Designing a minibinder for a plant protein, mutation by mutation

The target is a flowering-plant protein annotated as a cuticle-degrading protease: MRPLVWDARLAGYAQWYANQRRYDCALRHSNGPYGENIFWGSGSAWTPAQAVAAWLAERRWYNYRSNSCSGDRDCGHYTQIVWRNTRRIGCARVVCFGGAGVFMTCNYDPPGNFVGERPY

The starting design is a 91-residue helical minibinder: MELSEQERRILELAERAARRYGGDNEELADQFQFQLALWAERIFAYKEDGFDPDEIRAAYYALRDLAREQGMDLDEILREFAEIIGLEIDD

Predicted structure:
Amino acid sequence: MRPLVWDARLAGYAQWYANQRRYDCALRHSNGPYGENIFWGSGSAWTPAQAVAAWLAERRWYNYRSNSCSGDRDCGHYTQIVWRNTRRIGCARVVCFGGAGVFMTCNYDPPGNFVGERPY
Amino acid sequence: MELSEQERRILELAERAARRYGGDNEELADQFQFQLALWAERIFAYKEDGFDPDEIRAAYYALRDLAREQGMDLDEILREFAEIIGLEIDD
């Protein structure tokens, strides 16, 4: 197992994209070349630890043996976090204008979540 | 959703760093929270092997040195992290 190494280029990308979202706080992917986990929460008090906890909560719905997610849920935030070949990470958090919430994004390189592949 | 006891302890450490330093160095405190939480989950996900202690130790020292350079004394929090994940740290 290898730790995710903080990468200034990915963090710069994440910060740039989060700054774009400050104006609408929309939970929307950047569609860049990296793996990406995004988070939105109402209010102004959401922390990075809380966002990661929300992404990790998907683990209880993830079935490793079948490489599938229970029901109509999404497990892709969790599987990206534990993706074996992903090595670098960069993240950003912004409090959006006008009380629209908190937006956070993490970008991952190499990206994970290729269809049909297991995260580990 | 239920987090393990170890996951809860790691998330609390991350939030403690944010409370202690977030007003003065918010971006680094955010980075620290993301890094610790995501490191812990990868370590726990690789049940059979755990982690490569040399790579984790190198990353640990790099983060500690970065925090010290920015005037954030996170040594205690990082030692608790090391204890939770079973990483041996030299002073």

The site on the target combines a nonpolar patch (P48, A49, V52, L56, I81, C91 and C106) with the N-terminal segment, the loop around R84, and the charged R59 and R93. The binder meets it mainly through its second helix.

All structures and outcomes here are computed rather than measured, and real binding may differ. Each trial starts from the best design so far, and its mutations carry forward only if they improve on it.

Trial 1 is Q33L. Binder Q33 touches target P48 and hydrogen-bonds to the A49 backbone. Is it true that this variant binds more poorly than the start?

Result: Yes, predicted binding is weaker. Leucine touches target P48 and A49 but cannot make the hydrogen bond, and may add too little nonpolar contact to compensate.

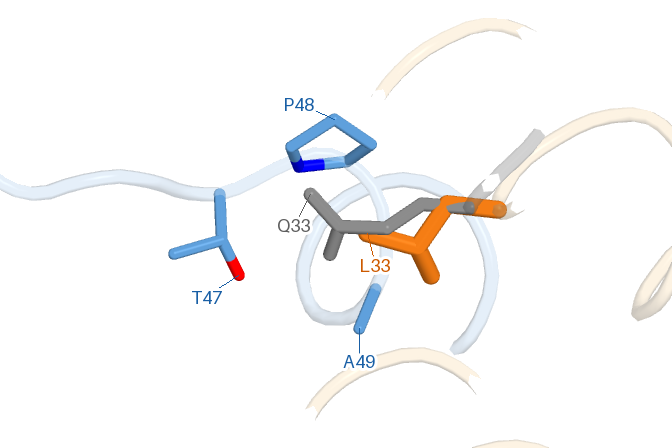
Q33L beside target T47, P48 and A49, with the old side chain gray, the new one orange and target residues blue. Dashes in these pictures mark polar contacts in a single prediction; the text follows the consensus of the predictions, so the two can differ.

Trial 2 is M1E. The binder's first residue rests against target A57. Should this enhance or reduce affinity?

Result: It is expected to do neither. Glutamate touches target R60 instead, and a flexible chain end probably contributes little either way.

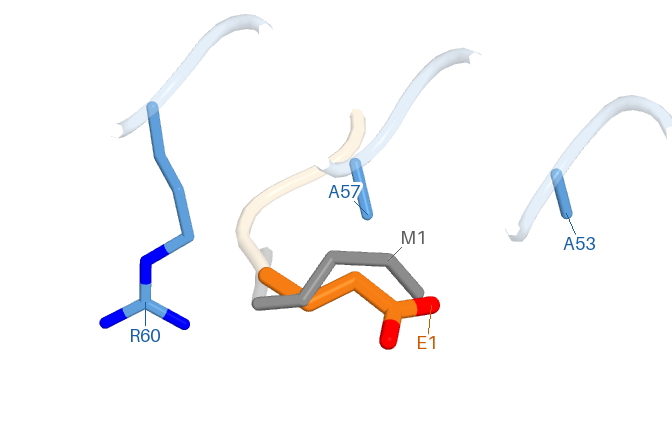
M1E near target A53, A57 and R60.

Trial 3 is A45W, enlarging a residue that touches target V82. Suppose it were present: would the binder be poorer?

Result: Yes, it is predicted to be poorer. Tryptophan contacts target Y120 instead, while binder Y46 loses its hold on target R84. The bulky ring may displace its neighbor.

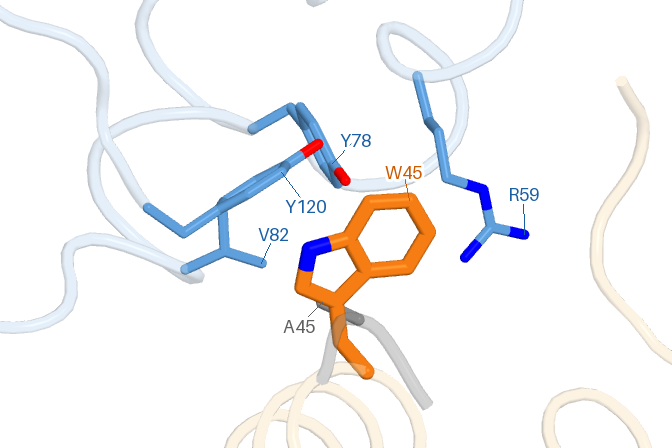
A45W among target R59, Y78, V82 and Y120.

Trial 4 pairs F34M with R42Y. Binder F34 sits in the nonpolar patch, and R42 hydrogen-bonds to the target backbone at R2, I81, W83 and T86. Would the pair make the binder better?

Result: Probably not; it looks far worse. The binder cannot be placed reliably, so its new contacts are unknown. One or both original residues likely anchor it.

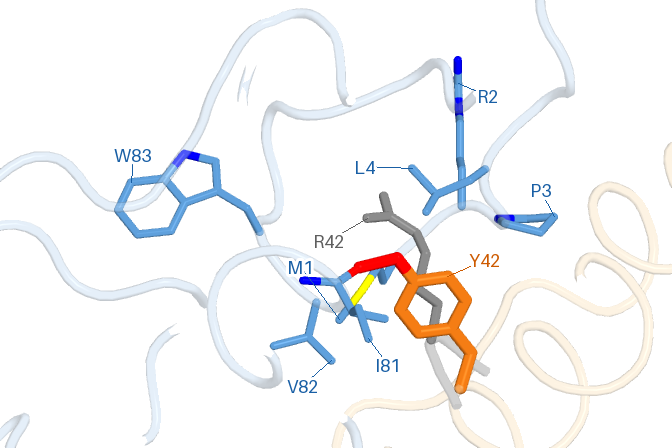
R42Y with target M1 to L4 and I81 to W83.

Trial 5 combines E15D and E41P. Binder E15 touches target A49, while E41 meets target L56, Y78 and I81 and forms a salt bridge with R59. Would skipping this pair mean missing a better binder?

Result: No, predicted binding is about the same. Aspartate only grazes the target, and proline keeps just target L56 and I81. The contacts do not explain why a helix-disrupting residue is tolerated.

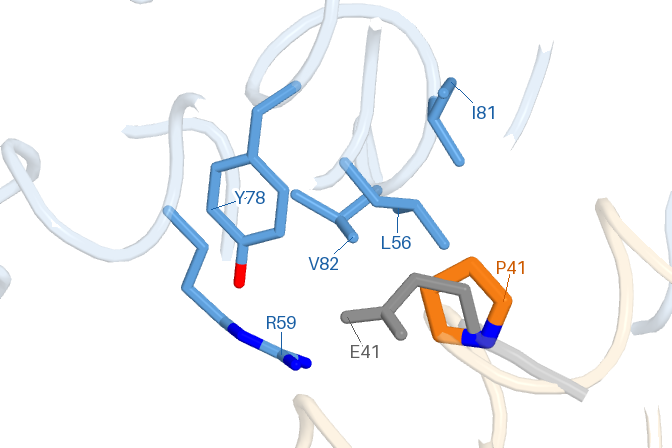
E41P facing target L56, R59, Y78 and I81.

Trial 6 is W39N. The tryptophan lies against target P3 and hydrogen-bonds to the L4 backbone. Does this variant bind more poorly than the best design so far?

Result: No, it is predicted to bind more strongly, and W39N carries forward. Asparagine keeps both interactions and also nestles against target L4, while binder F34 gains target W6 and W55. A compact polar residue may let the helix settle better.

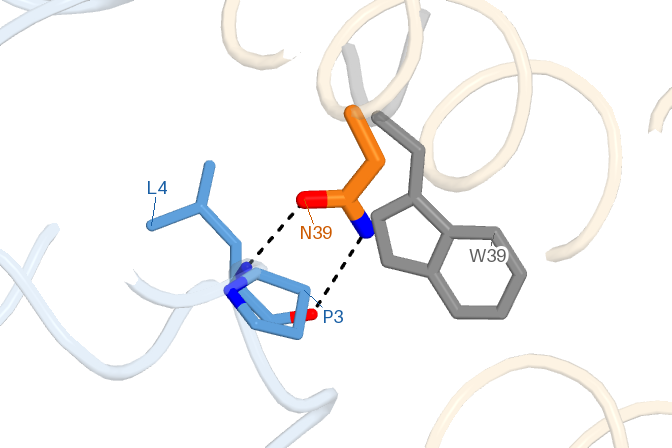
W39N beside target P3 and L4.

Trial 7 combines F32I and L38A. Binder F32 has no lasting target contact, while L38 touches target V52 and I81. Is the pair likely to raise or lower affinity?

Result: It is expected to lower it. Alanine only brushes the patch, and binder E41 loses target I81. Packing may be looser in this combination, but F32I could also be responsible.

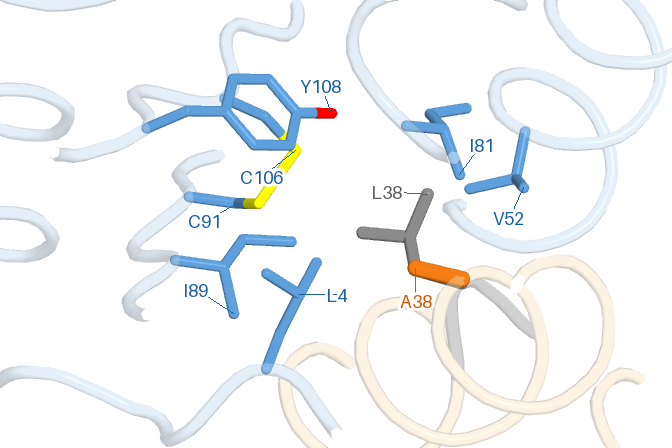
L38A facing target L4, V52, I81 and I89.

Trial 8 pairs D30L with R42W. Binder D30 forms a salt bridge with target R93, and R42 bonds to the target backbone. With both replaced, would the binder be poorer?

Result: Yes, far poorer in the prediction. Both new residues touch the target, but those polar interactions vanish, as does the bridge from binder E26 to target R93. Nonpolar bulk seems a poor substitute.

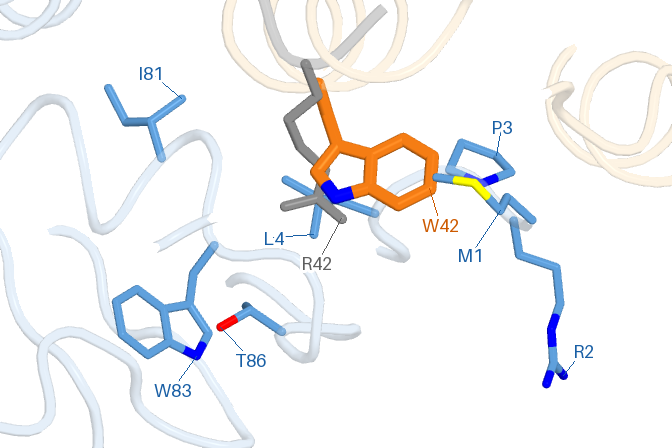
R42W with target M1 to L4, I81, W83 and T86.

Trial 9 combines E15K and E55L. Binder E15 now hydrogen-bonds to target T47, and E55 forms a salt bridge with target R2. Would these mutations improve the binder?

Result: Probably not; it looks worse. Lysine skims target A49 and Q50, and leucine touches R2 without pairing with its charge. Either lost polar interaction could matter.

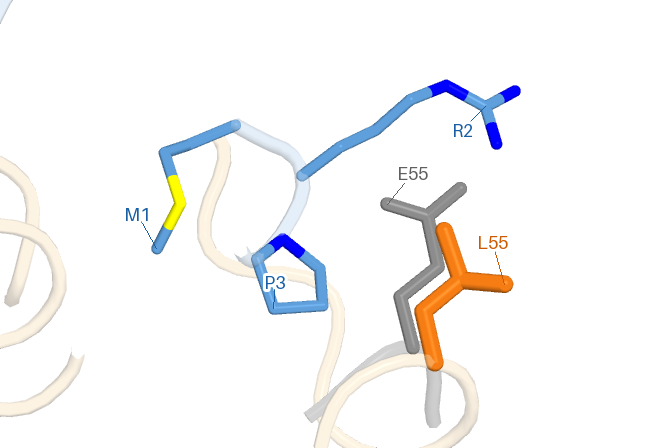
E55L near target M1, R2 and P3.

Trial 10 pairs N39V with E41Y. Binder N39 bonds to the target L4 backbone, and E41 pairs with target R59. Would dropping this variant mean losing a better binder?

Result: No, predicted binding declines. Tyrosine lies against target V52 and L56, and valine cannot make the hydrogen bond. Since trial 5 tolerated losing the same salt bridge, the missing hydrogen bond or tyrosine's bulk is the likelier cause.

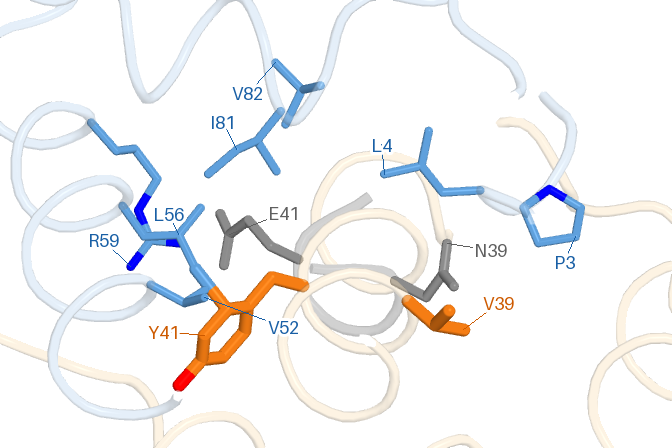
E41Y and N39V with target P3, L4, V52, L56 and R59.

Trial 11 combines S4Y and A37Y. Binder S4 grazes target R59, and A37 touches target V52. Would a colleague be right to expect poorer binding?

Result: Yes, the prediction agrees. Binder Y4 finds no stable partner, while Y37 spreads over target A49, V52, A53 and L56. Binder E15 loses its contacts, so the added bulk may push the first helix away.

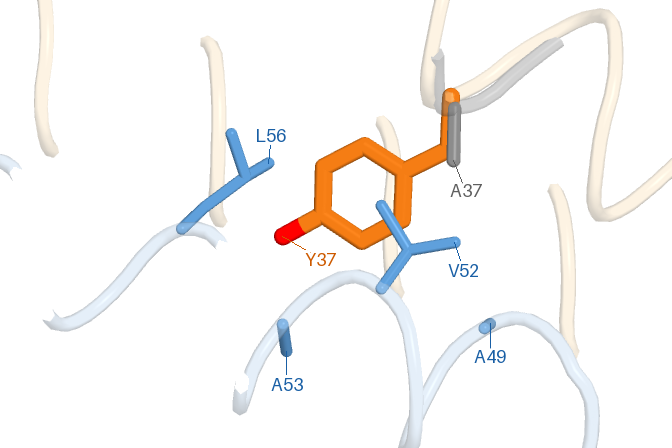
A37Y against target A49, V52, A53 and L56.

Trial 12 is E15T, shortening the residue that meets target T47 and A49. Should affinity rise or fall?

Result: Neither is expected. Threonine loses the hydrogen bond and hardly reaches target A49, suggesting these contacts matter little.

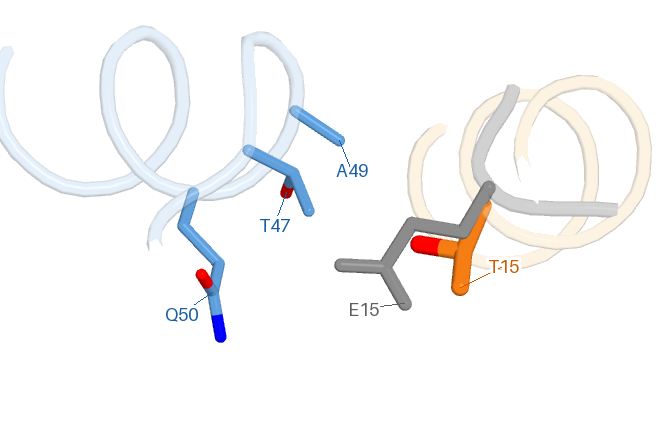
E15T near target T47, A49 and Q50.

Trial 13 is Y46R. The tyrosine touches target M1 and Y120 and hydrogen-bonds to the backbone of V82, R84 and P119. Suppose arginine took its place: would binding suffer?

Result: No, it is predicted to be about as good. Arginine keeps target M1 and Y120 but loses the hydrogen bonds and sits near the like-charged R84. Those bonds appear dispensable.

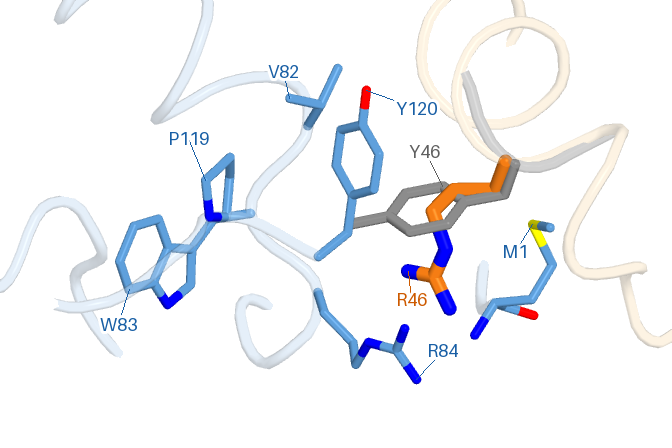
Y46R among target M1, V82, R84 and Y120.

Trial 14 is D30Y. The aspartate touches target P48 and pairs with R93. Would tyrosine make the binder better?

Result: Probably not; it looks worse. Tyrosine touches both and hydrogen-bonds to target R93, but the salt bridges from binder positions 26 and 30 disappear. That arginine seems to prefer negatively charged partners.

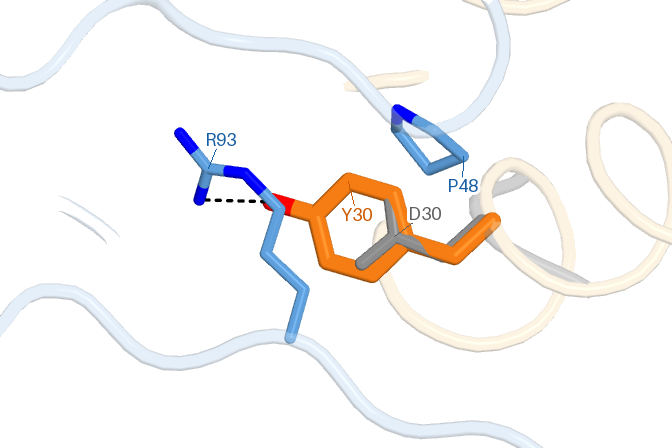
D30Y beside target P48 and R93.

Trial 15 combines F34R and Q35E. Binder F34 fills the nonpolar patch, and Q35 touches target W6. Would leaving this pair out mean missing a better binder?

Result: No, predicted binding declines sharply, and no reliable arrangement of the complex emerges. Burying a charge at position 34 is a plausible cause, though Q35E may contribute.

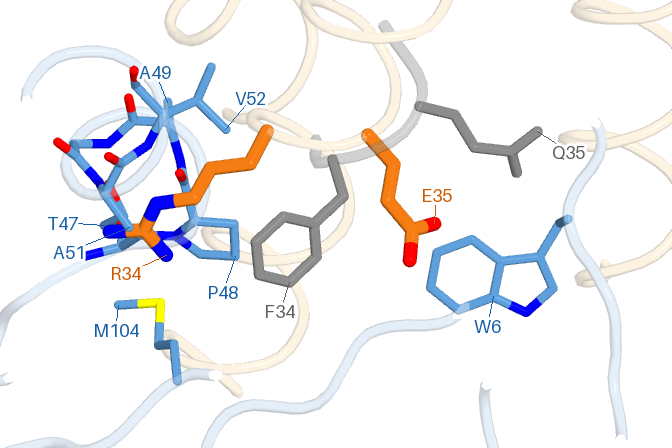
F34R and Q35E laid onto the earlier design's pose, near target W6, P48, V52 and M104.

Trial 16 pairs L38A with Y46L. Binder L38 touches target V52 and I81, and Y46 bonds to the backbone around target R84. Is it true that this variant binds more poorly?

Result: No, it is predicted to bind far more strongly, and both mutations carry forward. Alanine makes only glancing contacts, and leucine keeps just target M1. However, binder Q35 and R42 gain hydrogen bonds to the target backbone at L4 and R84, respectively. Smaller side chains may let the helix reseat, though the contacts hardly explain so large a gain. L38A also appears in the unsuccessful trial 7, so the accompanying mutation matters.

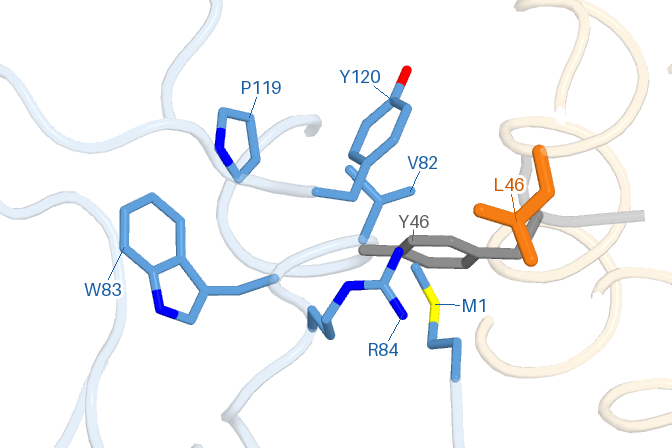
Y46L among target M1, V82, R84 and Y120.

Trial 17 combines L3H and E7Y. Binder L3 now lies across target A53, L56 and A57, while E7 brushes target L56 and R59. Should the pair enhance or reduce affinity?

Result: It is expected to reduce it greatly. Tyrosine touches target L56, but histidine leaves the nonpolar surface, and binder Q35 loses its bond to target L4. Losing the aliphatic residue at position 3 may be part of the cost.

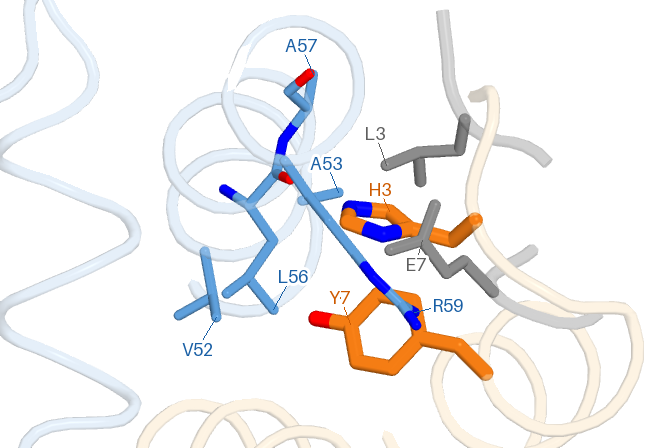
L3H and E7Y near target A53, L56, A57 and R59.

Trial 18 pairs D30V with Q33K. Both original residues touch target P48, with D30 bridging to target R93 and Q33 bonding to the target A49 backbone. With these mutations, would the binder be poorer?

Result: Yes, it is predicted to be. Both new residues keep only target P48, and binder E26 also loses its bridge. A more positive surface probably suits target R93 less well.

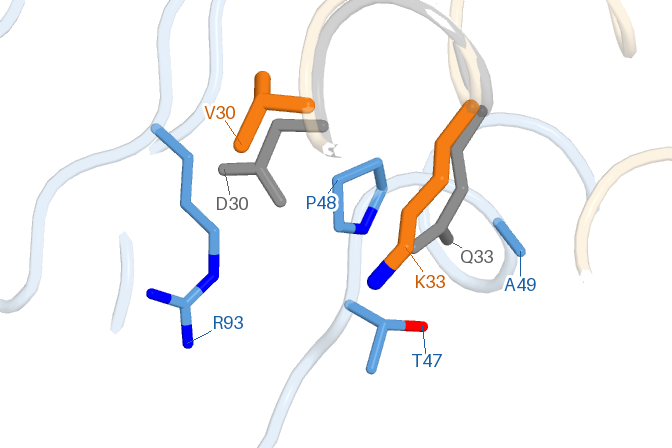
Q33K and D30V beside target P48, A49 and R93.

Trial 19 combines L3V and Q33F. Binder L3 covers target A53, L56 and A57, and Q33 meets target P48 and the A49 backbone. Would the pair make the binder better?

Result: Probably, yes, and both are kept. Valine preserves leucine's contacts, while phenylalanine trades the hydrogen bond for coverage of target P48, A49 and V52. Reaching V52, which leucine does not do in trial 1, may repay that loss, though neither mutation is tested alone.

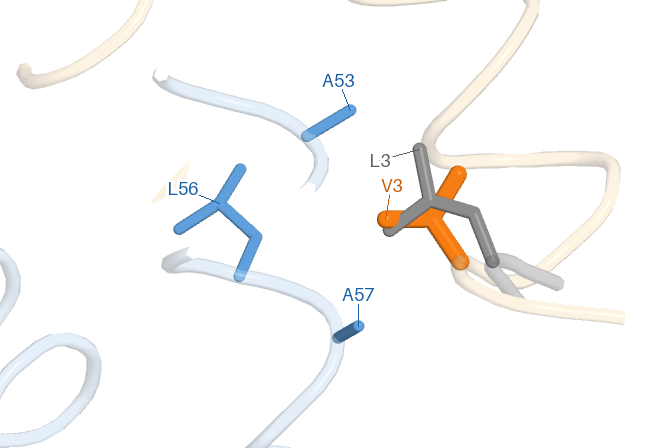
L3V against target A53, L56 and A57.

The best design overall carries L3V, Q33F, L38A, W39N and Y46L, and is predicted to bind far better than the start, with a confidently modelled interface: MEVSEQERRILELAERAARRYGGDNEELADQFFFQLAANAERIFALKEDGFDPDEIRAAYYALRDLAREQGMDLDEILREFAEIIGLEIDD

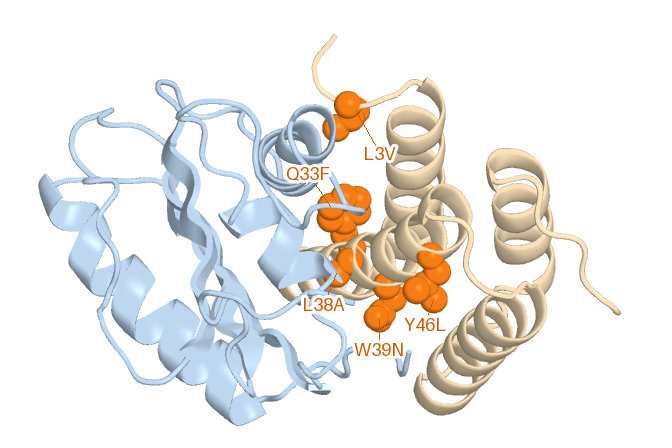
The final complex, with the target pale blue, the binder pale orange and the changed side chains as orange spheres.

The predictions favor an interface carried by the binder's second helix, with phenylalanine at 34 in the nonpolar patch and arginine at 42 bonding to the target backbone. Every variant replacing either fares far worse, although each includes a second mutation. They also favor an acidic residue at 30 facing target R93, a compact hydrogen-bonding residue at 39, and, in combination, an aliphatic residue at 3 with phenylalanine at 33. Alanine at 38 and leucine at 46 do well together.

Binder positions 1, 15 and 41 tolerate some change. The predictions argue against large rings at 45 and probably 37, charged or polar residues at 3 and 34, and giving up the salt bridges to target R93.